# Nanobody variants against a stress-response A/B barrel protein

The target is a stress-response A/B barrel domain-containing protein from leotiomyceta.

Target sequence: MSIITHIVLFQFKADASPEAVKDVCTRMLALRENCLHPTSQKPYILTSSGGVDNSIEGIQNGITHAFVVKFASTEDRDYYVNKDPAHRTFVQSLDGVIEKAQVVDFTGGVF

Starting nanobody, numbered sequentially along the chain: DVQLVESGGGLVQAGGSLRLSCAASGFTSSDDDMYWGRQAPGKGREWVSGISKDGKVMAYASSVKGRFTISRDNAKNTLYLQMNNLKPEDTALYYCARFEYRGLGGPENYWGQGTQVTVSS

Structure prediction before any mutation:
Amino acid sequence: MSIITHIVLFQFKADASPEAVKDVCTRMLALRENCLHPTSQKPYILTSSGGVDNSIEGIQNGITHAFVVKFASTEDRDYYVNKDPAHRTFVQSLDGVIEKAQVVDFTGGVF
Amino acid sequence: DVQLVESGGGLVQAGGSLRLSCAASGFTSSDDDMYWGRQAPGKGREWVSGISKDGKVMAYASSVKGRFTISRDNAKNTLYLQMNNLKPEDTALYYCARFEYRGLGGPENYWGQGTQVTVSS
Repeated sequence: MSIITHIVLFQFKADASPEAVKDVCTRMLALRENCLHPTSQKPYILTSSGGVDNSIEGIQNGITHAFVVKFASTEDRDYYVNKDPAHRTFVQSLDGVIEKAQVVDFTGGVF
Repeated sequence: DVQLVESGGGLVQAGGSLRLSCAASGFTSSDDDMYWGRQAPGKGREWVSGISKDGKVMAYASSVKGRFTISRDNAKNTLYLQMNNLKPEDTALYYCARFEYRGLGGPENYWGQGTQVTVSS
């Protein structure tokens, strides 16, 4: 059993409206409730949080928002990324709003 | 050739309803999800509603949730948007799109020409 930490960094487009940005962020966080395991039909995301960048180093390289999502297993993370229809619909909704995205995943303590 | 042809737009008074259709041809990928977007004059594109390829998962922008209903008929290769309780801020060119999923960095989407919806007060 290996907890996977899935980090998603967004740069929203400079001309994206505050309403569109808030809508994306709300729907990203709602994935915890909306992503259902294909067998149990129950939510399988352990935790999800995120927010606007408030770092002070000045090296965020255009990233405006970050999200941290945790999964109980690599199998759950793989389903989320590749198959989950709620996640796939969320990704399509980024069209026209996101300038770029970056993703980094890790298993805690594995270097 | 991928072709997406929207229809059903028009002029309607606030509180009214319209049903948009999108006839799709030229693609058969089982991984293609579809969505409706809109663009008001002088504004950027806004995602409105999406539907999974099997039609079982639907999502809506918060501005339209509860008023709009997306559906698809895969036998007819047609996407629909039922729009109820229309408001002047819904005035826009509405277009359907094919989304090719490749994670967050997917390739360019295909869009139709759009159908104009104008909501008067």

All structures and outcomes here are computed predictions, not experimental measurements.

Round 1. Relative to the reference (the best design so far, here the start), L104→M makes the predicted interaction neither stronger nor weaker. In the binder's CDR3 loop, leucine rests against target V91 and A101, whereas methionine finds no lasting partner. Binder A59 also loses contact with target T89. These contacts appear dispensable here, but with nothing gained, L104 stays.

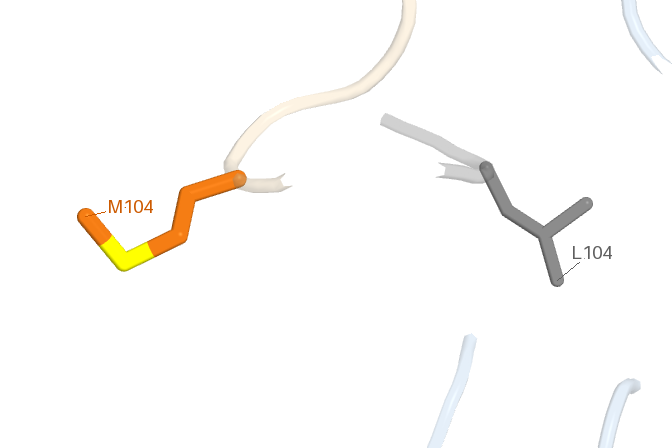
L104→M, with the old binder laid onto the new pose and no target residue close enough to draw; close-ups show old side chains in gray, new ones in orange and target residues in blue. Here and below, any dashes link polar atoms that lie close in one sampled model; the text follows the consensus of the predictions, so the two can differ.

Round 2. The predicted effect of F99→E on binding is negative. This CDR3 phenylalanine lies against target V91 and Q92, and with glutamate the binder cannot be placed reliably. Putting a charge where a ring covers a partly nonpolar surface is the likely cost.

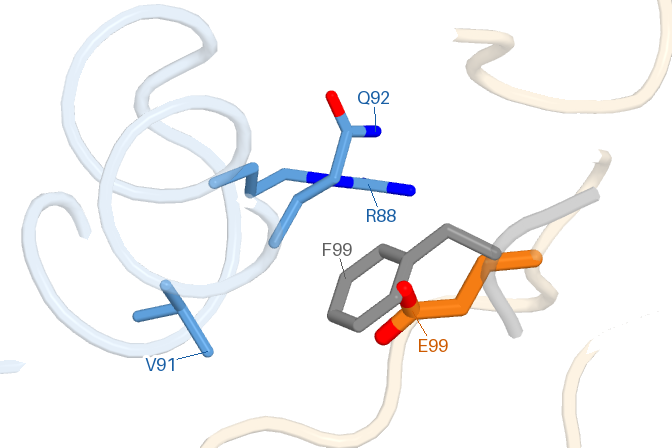
F99→E with target R88, V91 and Q92.

Round 3. D33→G retains about the reference's predicted affinity. Glycine removes a CDR1 salt bridge to target R88, and binder W47 loses its hydrogen bond to target Q92. However, the binder's neighboring D32 picks up the salt bridge, which probably compensates. The reference keeps D33.

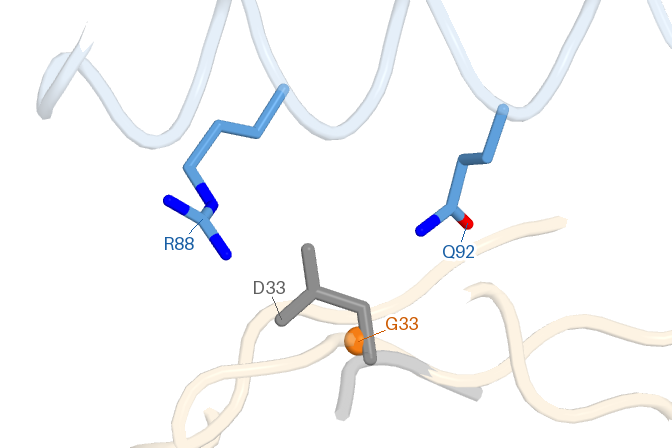
D33→G with target R88 and Q92.

Round 4. Upon G50→A, the complex is predicted to form less readily. This CDR2 glycine only grazes target T89 and Q92, and the alanine variant has no dependable pose to inspect. There may be too little room for even a methyl group.

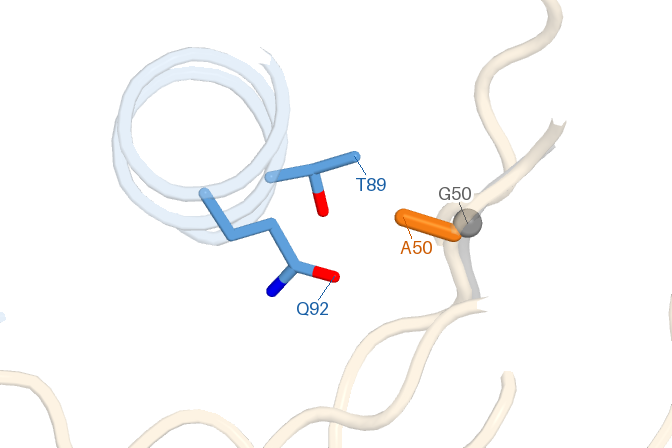
G50→A beside target T89 and Q92.

Round 5. With I51→N introduced, the binder's computed affinity holds steady. Both residues make only marginal contact with target Q92 from CDR2, suggesting that the interface cares little about polarity here. The mutation is not carried forward.

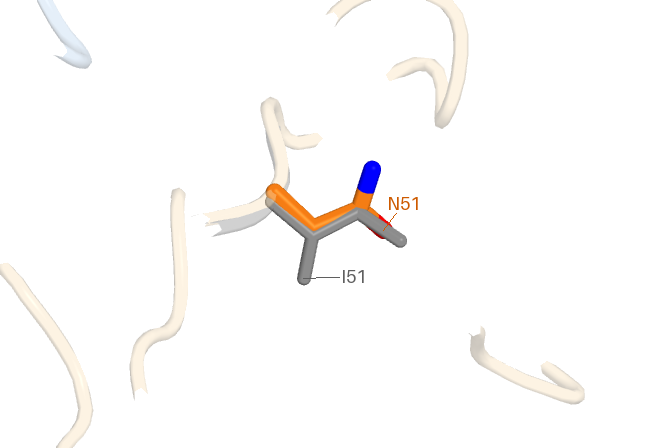
I51→N, with no target residue near enough to show.

Round 6. Together, S29→F and M58→K make the predicted interaction stronger, and both enter the reference. Neither position 29 in CDR1 nor position 58 in CDR2 has a stable target contact before or after. The contacts do not explain the gain, and neither mutation can be credited alone.

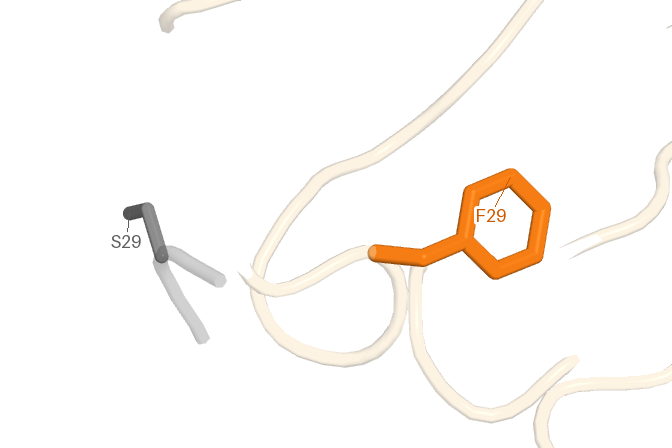
S29→F, with the old binder laid onto the new pose and no target residue in range.

Round 7. The effect of D32→Y on modelled binding is positive, so it is carried forward. Neither side chain at this CDR1 position holds on to the target. Elsewhere, binder F99 gains contact with target R88, while binder V57 and Y101 lose target A86 and N82, respectively. The benefit may be indirect, perhaps through loop shape.

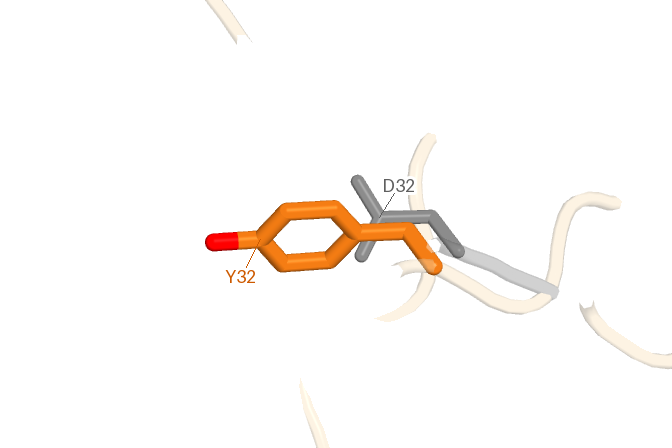
D32→Y, with no target residue close enough to draw.

Round 8. A59→L lowers predicted affinity versus the reference. Alanine at this CDR2 position just brushes target T89, while leucine presses against both T89 and target R27. More contact is not necessarily a better fit, and the extra bulk probably crowds the site. A59 stays.

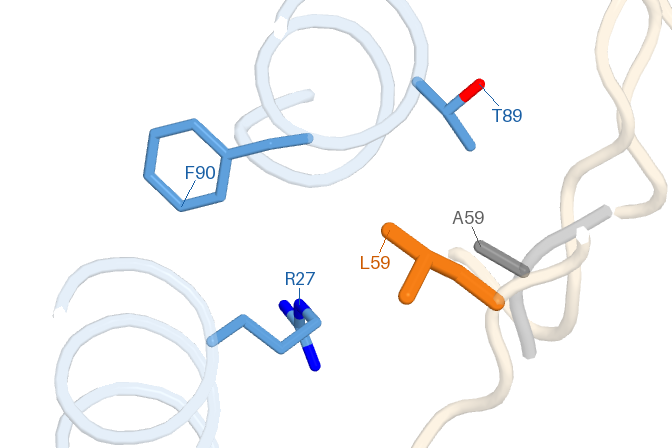
A59→L with target R27, T89 and F90.

Round 9. Upon P107→G, the complex is predicted to form more readily, giving a new reference. Neither residue has a steady target contact, but binder Y101 gains a hydrogen bond to target H87, and binder V57 regains target A86. Meanwhile, target R88 loses contact with binder F99 and sits near the like charge of binder K53. Trading rigid proline for flexible glycine may let CDR3 settle better overall.

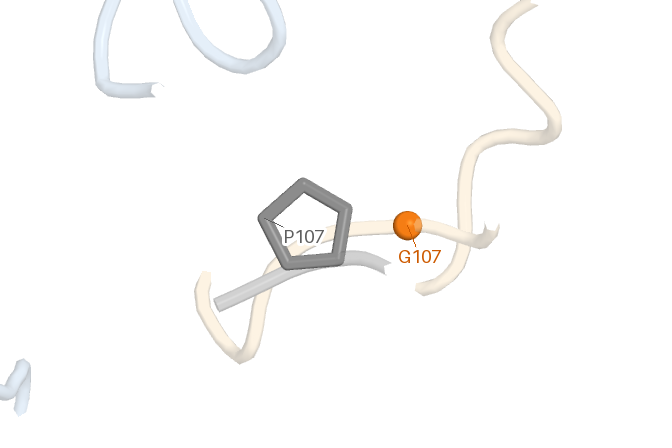
P107→G, with no target residue within drawing range.

Round 10. With K53→D introduced, predicted affinity rises, and the mutation joins the reference. The CDR2 lysine puts a positive charge beside the positive R88 of the target, whereas aspartate forms a salt bridge with it. Turning repulsion into attraction is the likely reason for the gain.

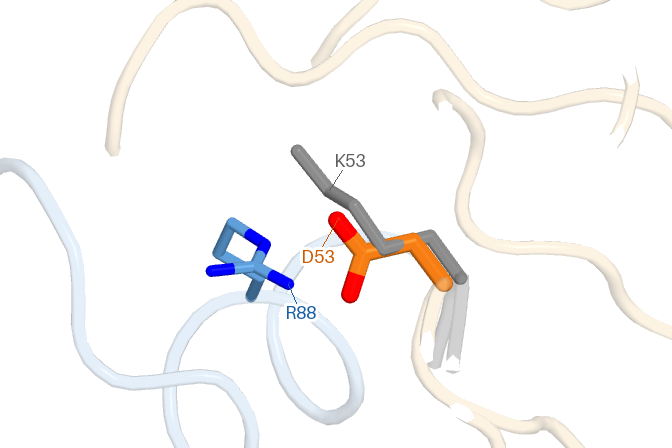
K53→D beside target R88.

Round 11. Relative to the reference, A59→F makes the predicted interaction much weaker. In place of alanine's light touch on target T89, the ring lies against target N34, A86 and T89. As with leucine, a larger side chain adds contact yet fares worse, suggesting that bulk here disturbs how the binder sits.

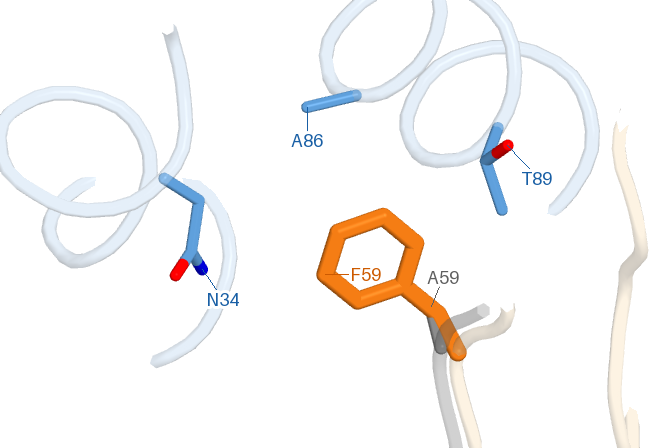
A59→F with target N34, A86 and T89.

Round 12. The combined effect of V57→N and G106→F on predicted binding is negative. In CDR2, asparagine keeps valine's contact with target P85, gives up A86 and hydrogen bonds to T89. In CDR3, phenylalanine only skims target V91, as glycine does. Binder Y35 gains packing and a hydrogen bond with target D95, and binder A59 settles against target T89, but binder L104 loses target A101. The decline cannot be assigned to either mutation, and neither is kept.

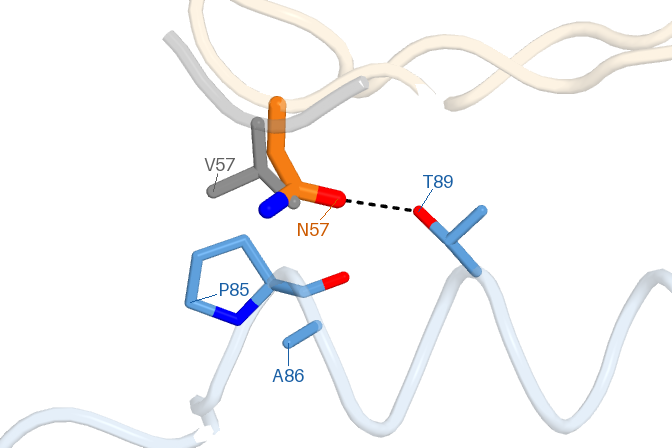
V57→N with target P85, A86 and T89.

Round 13. D33→Y and D53→Q together leave predicted affinity far below the reference's. Both aspartates form salt bridges to target R88. Tyrosine instead lies against target P85, R88 and T89, and glutamine hardly reaches R88. Binder Y101 also loses its packing against target V81 and its hydrogen bond to H87, while binder L104 trades target A101 for V91. Lost charge pairing is the likely cause, though each mutation's share is unknown.

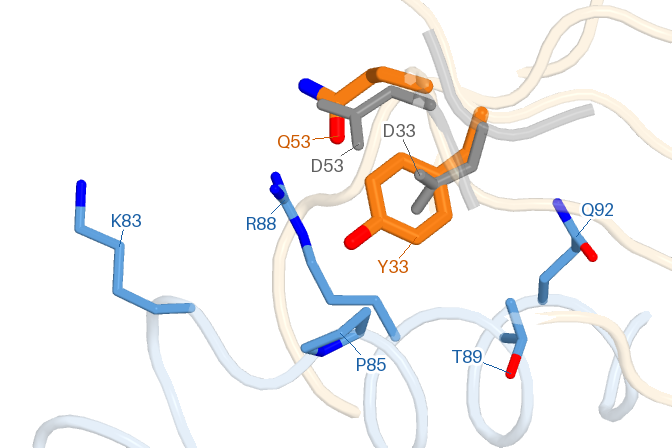
D33→Y and D53→Q with target K83, P85, R88, T89 and Q92.

Round 14. Upon G103→L, the complex is expected to form far less readily. This CDR3 glycine grazes target V91, while leucine leans on target V81. Its binder neighbors lose out: Y101 gives up its hydrogen bond to target H87 and its contact with R88, and L104 leaves target F10. The added side chain probably distorts the loop.

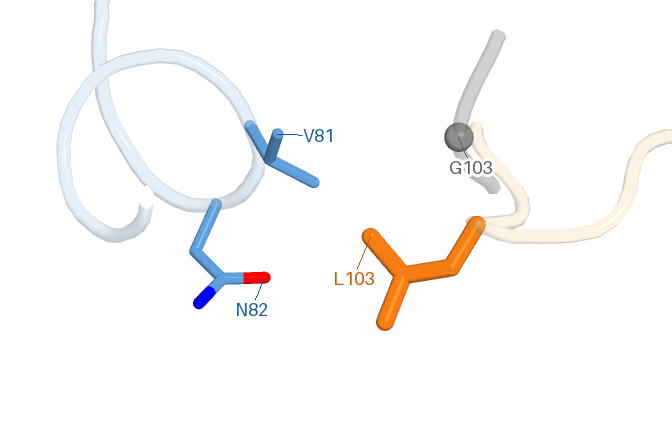
G103→L with target V81 and N82.

Round 15. With L104→F introduced, computed affinity is about level. In the current reference, leucine sits on a hydrophobic patch formed by target V8, F10, A101 and V103, of which phenylalanine keeps only V103. As with methionine, another nonpolar side chain seems acceptable despite reduced contact. L104 remains.

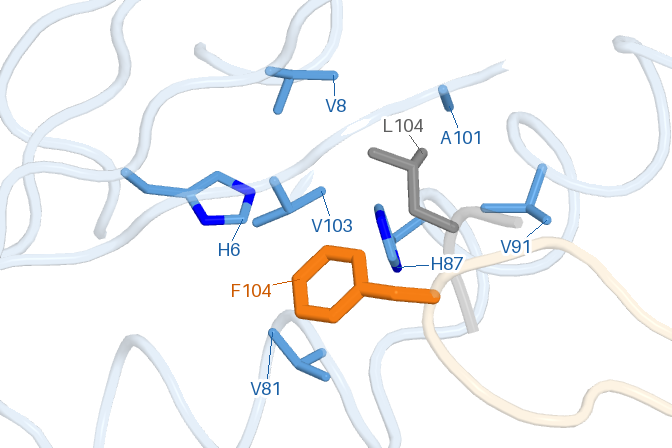
L104→F with target H6, V8, V81, H87, V91, A101 and V103.

Round 16. Relative to the reference, G106→L leaves the predicted interaction about as strong. A faint contact with target V91 gives way to a faint one with target E99. Hydrogen bonds appear from the backbone of binder M34 to target Q92 and from binder Y35 to target D95. Packing is lost between binder Y101 and target H87, and between binder L104 and target V103. These shifts may cancel out, and G106 stays.

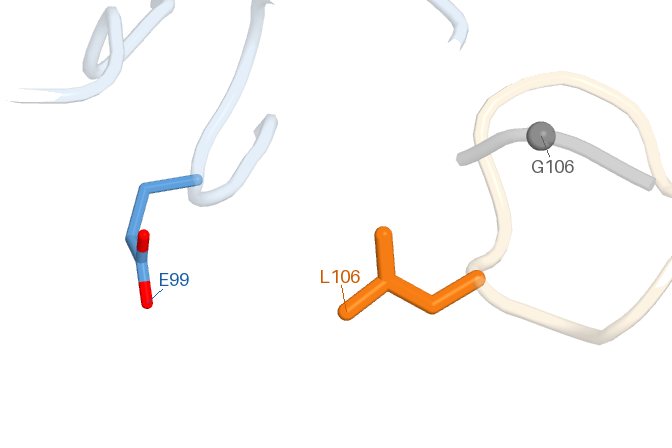
G106→L with target E99, the old binder laid onto the new pose.

Round 17. The predicted effect of D33→N on binding is strongly negative. Asparagine is close to aspartate in shape but uncharged, and it only brushes target R88, T89 and Q92. The salt bridges from binder positions 33 and 53 both disappear, as do binder Y101's hydrogen bond to target H87 and binder L104's contact with target A101. Why is glycine tolerated in round 3? Probably because binder D32 can stand in there, whereas that position now holds tyrosine.

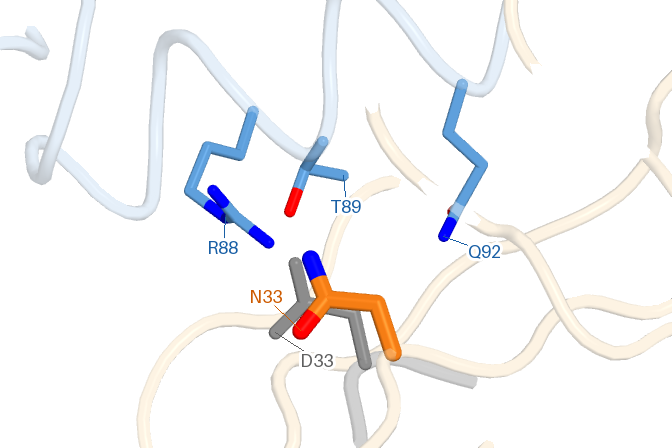
D33→N with target R88, T89 and Q92.

Round 18. Upon G50→A, this time in the current reference, the complex is predicted to form far less readily. Where glycine lightly meets target T89 and Q92, alanine presses on T89, and binder W47 loses its packing against Q92. A loss in both backgrounds supports the idea that this spot lacks room for a side chain.

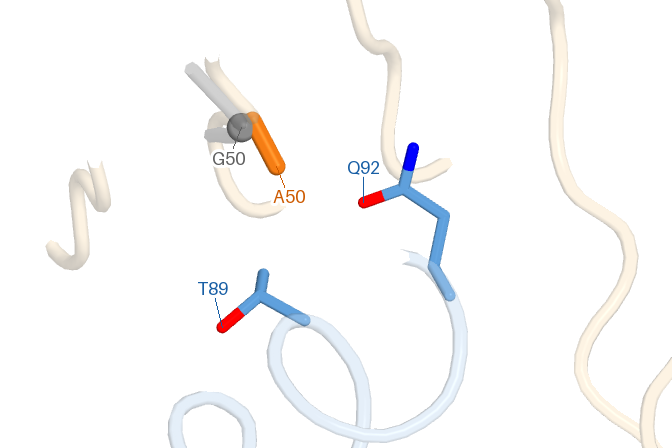
G50→A with target T89 and Q92.

The best design overall is the reference from round 10, which carries S29→F, D32→Y, K53→D, M58→K and P107→G. It ranks far above the start in predicted binding, and its interface is modelled with confidence.

Final sequence: DVQLVESGGGLVQAGGSLRLSCAASGFTFSDYDMYWGRQAPGKGREWVSGISDDGKVKAYASSVKGRFTISRDNAKNTLYLQMNNLKPEDTALYYCARFEYRGLGGGENYWGQGTQVTVSS

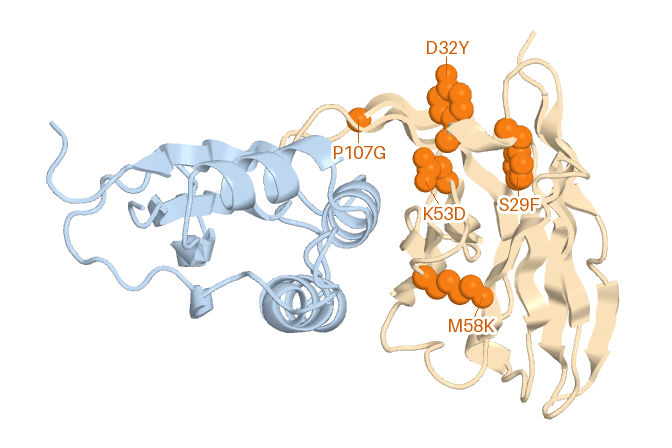
The whole final complex, with the target in pale blue, the binder in pale orange and side chains that differ from the start as orange spheres.

So what does this target want from a binder? The predictions favor negative charge around target R88, supplied by binder D33 and D53. They also favor aromatic side chains on the adjoining helical surface. Binder F99 covers target V91 and Q92, while binder Y101 lies against target V81, H87, R88 and V91 and hydrogen bonds to H87 and the V81 backbone. Binder L104 reaches the hydrophobic patch on the target's strands, although other nonpolar side chains do about as well.

Around this core, binder V57 meets target P85 and A86, and binder Y35 meets target Q92. The nanobody framework takes part too: R45 pairs with target D95, W47 rests on target R27, Q92 and S93, and S62 hydrogen bonds to target D23. These roles, like that of Y101, are read from the modelled structure, since no round isolates them. Away from direct contact, the predictions favor binder Y32, G107 and the pairing of F29 with K58.

On the binder, the predictions argue against a positive charge at 53, glutamate at 99, and removing the acid at 33 when no neighbor can replace it. They also disfavor added bulk at G50, A59 and G103, where larger side chains touch more of the target but the small originals give better predicted binding.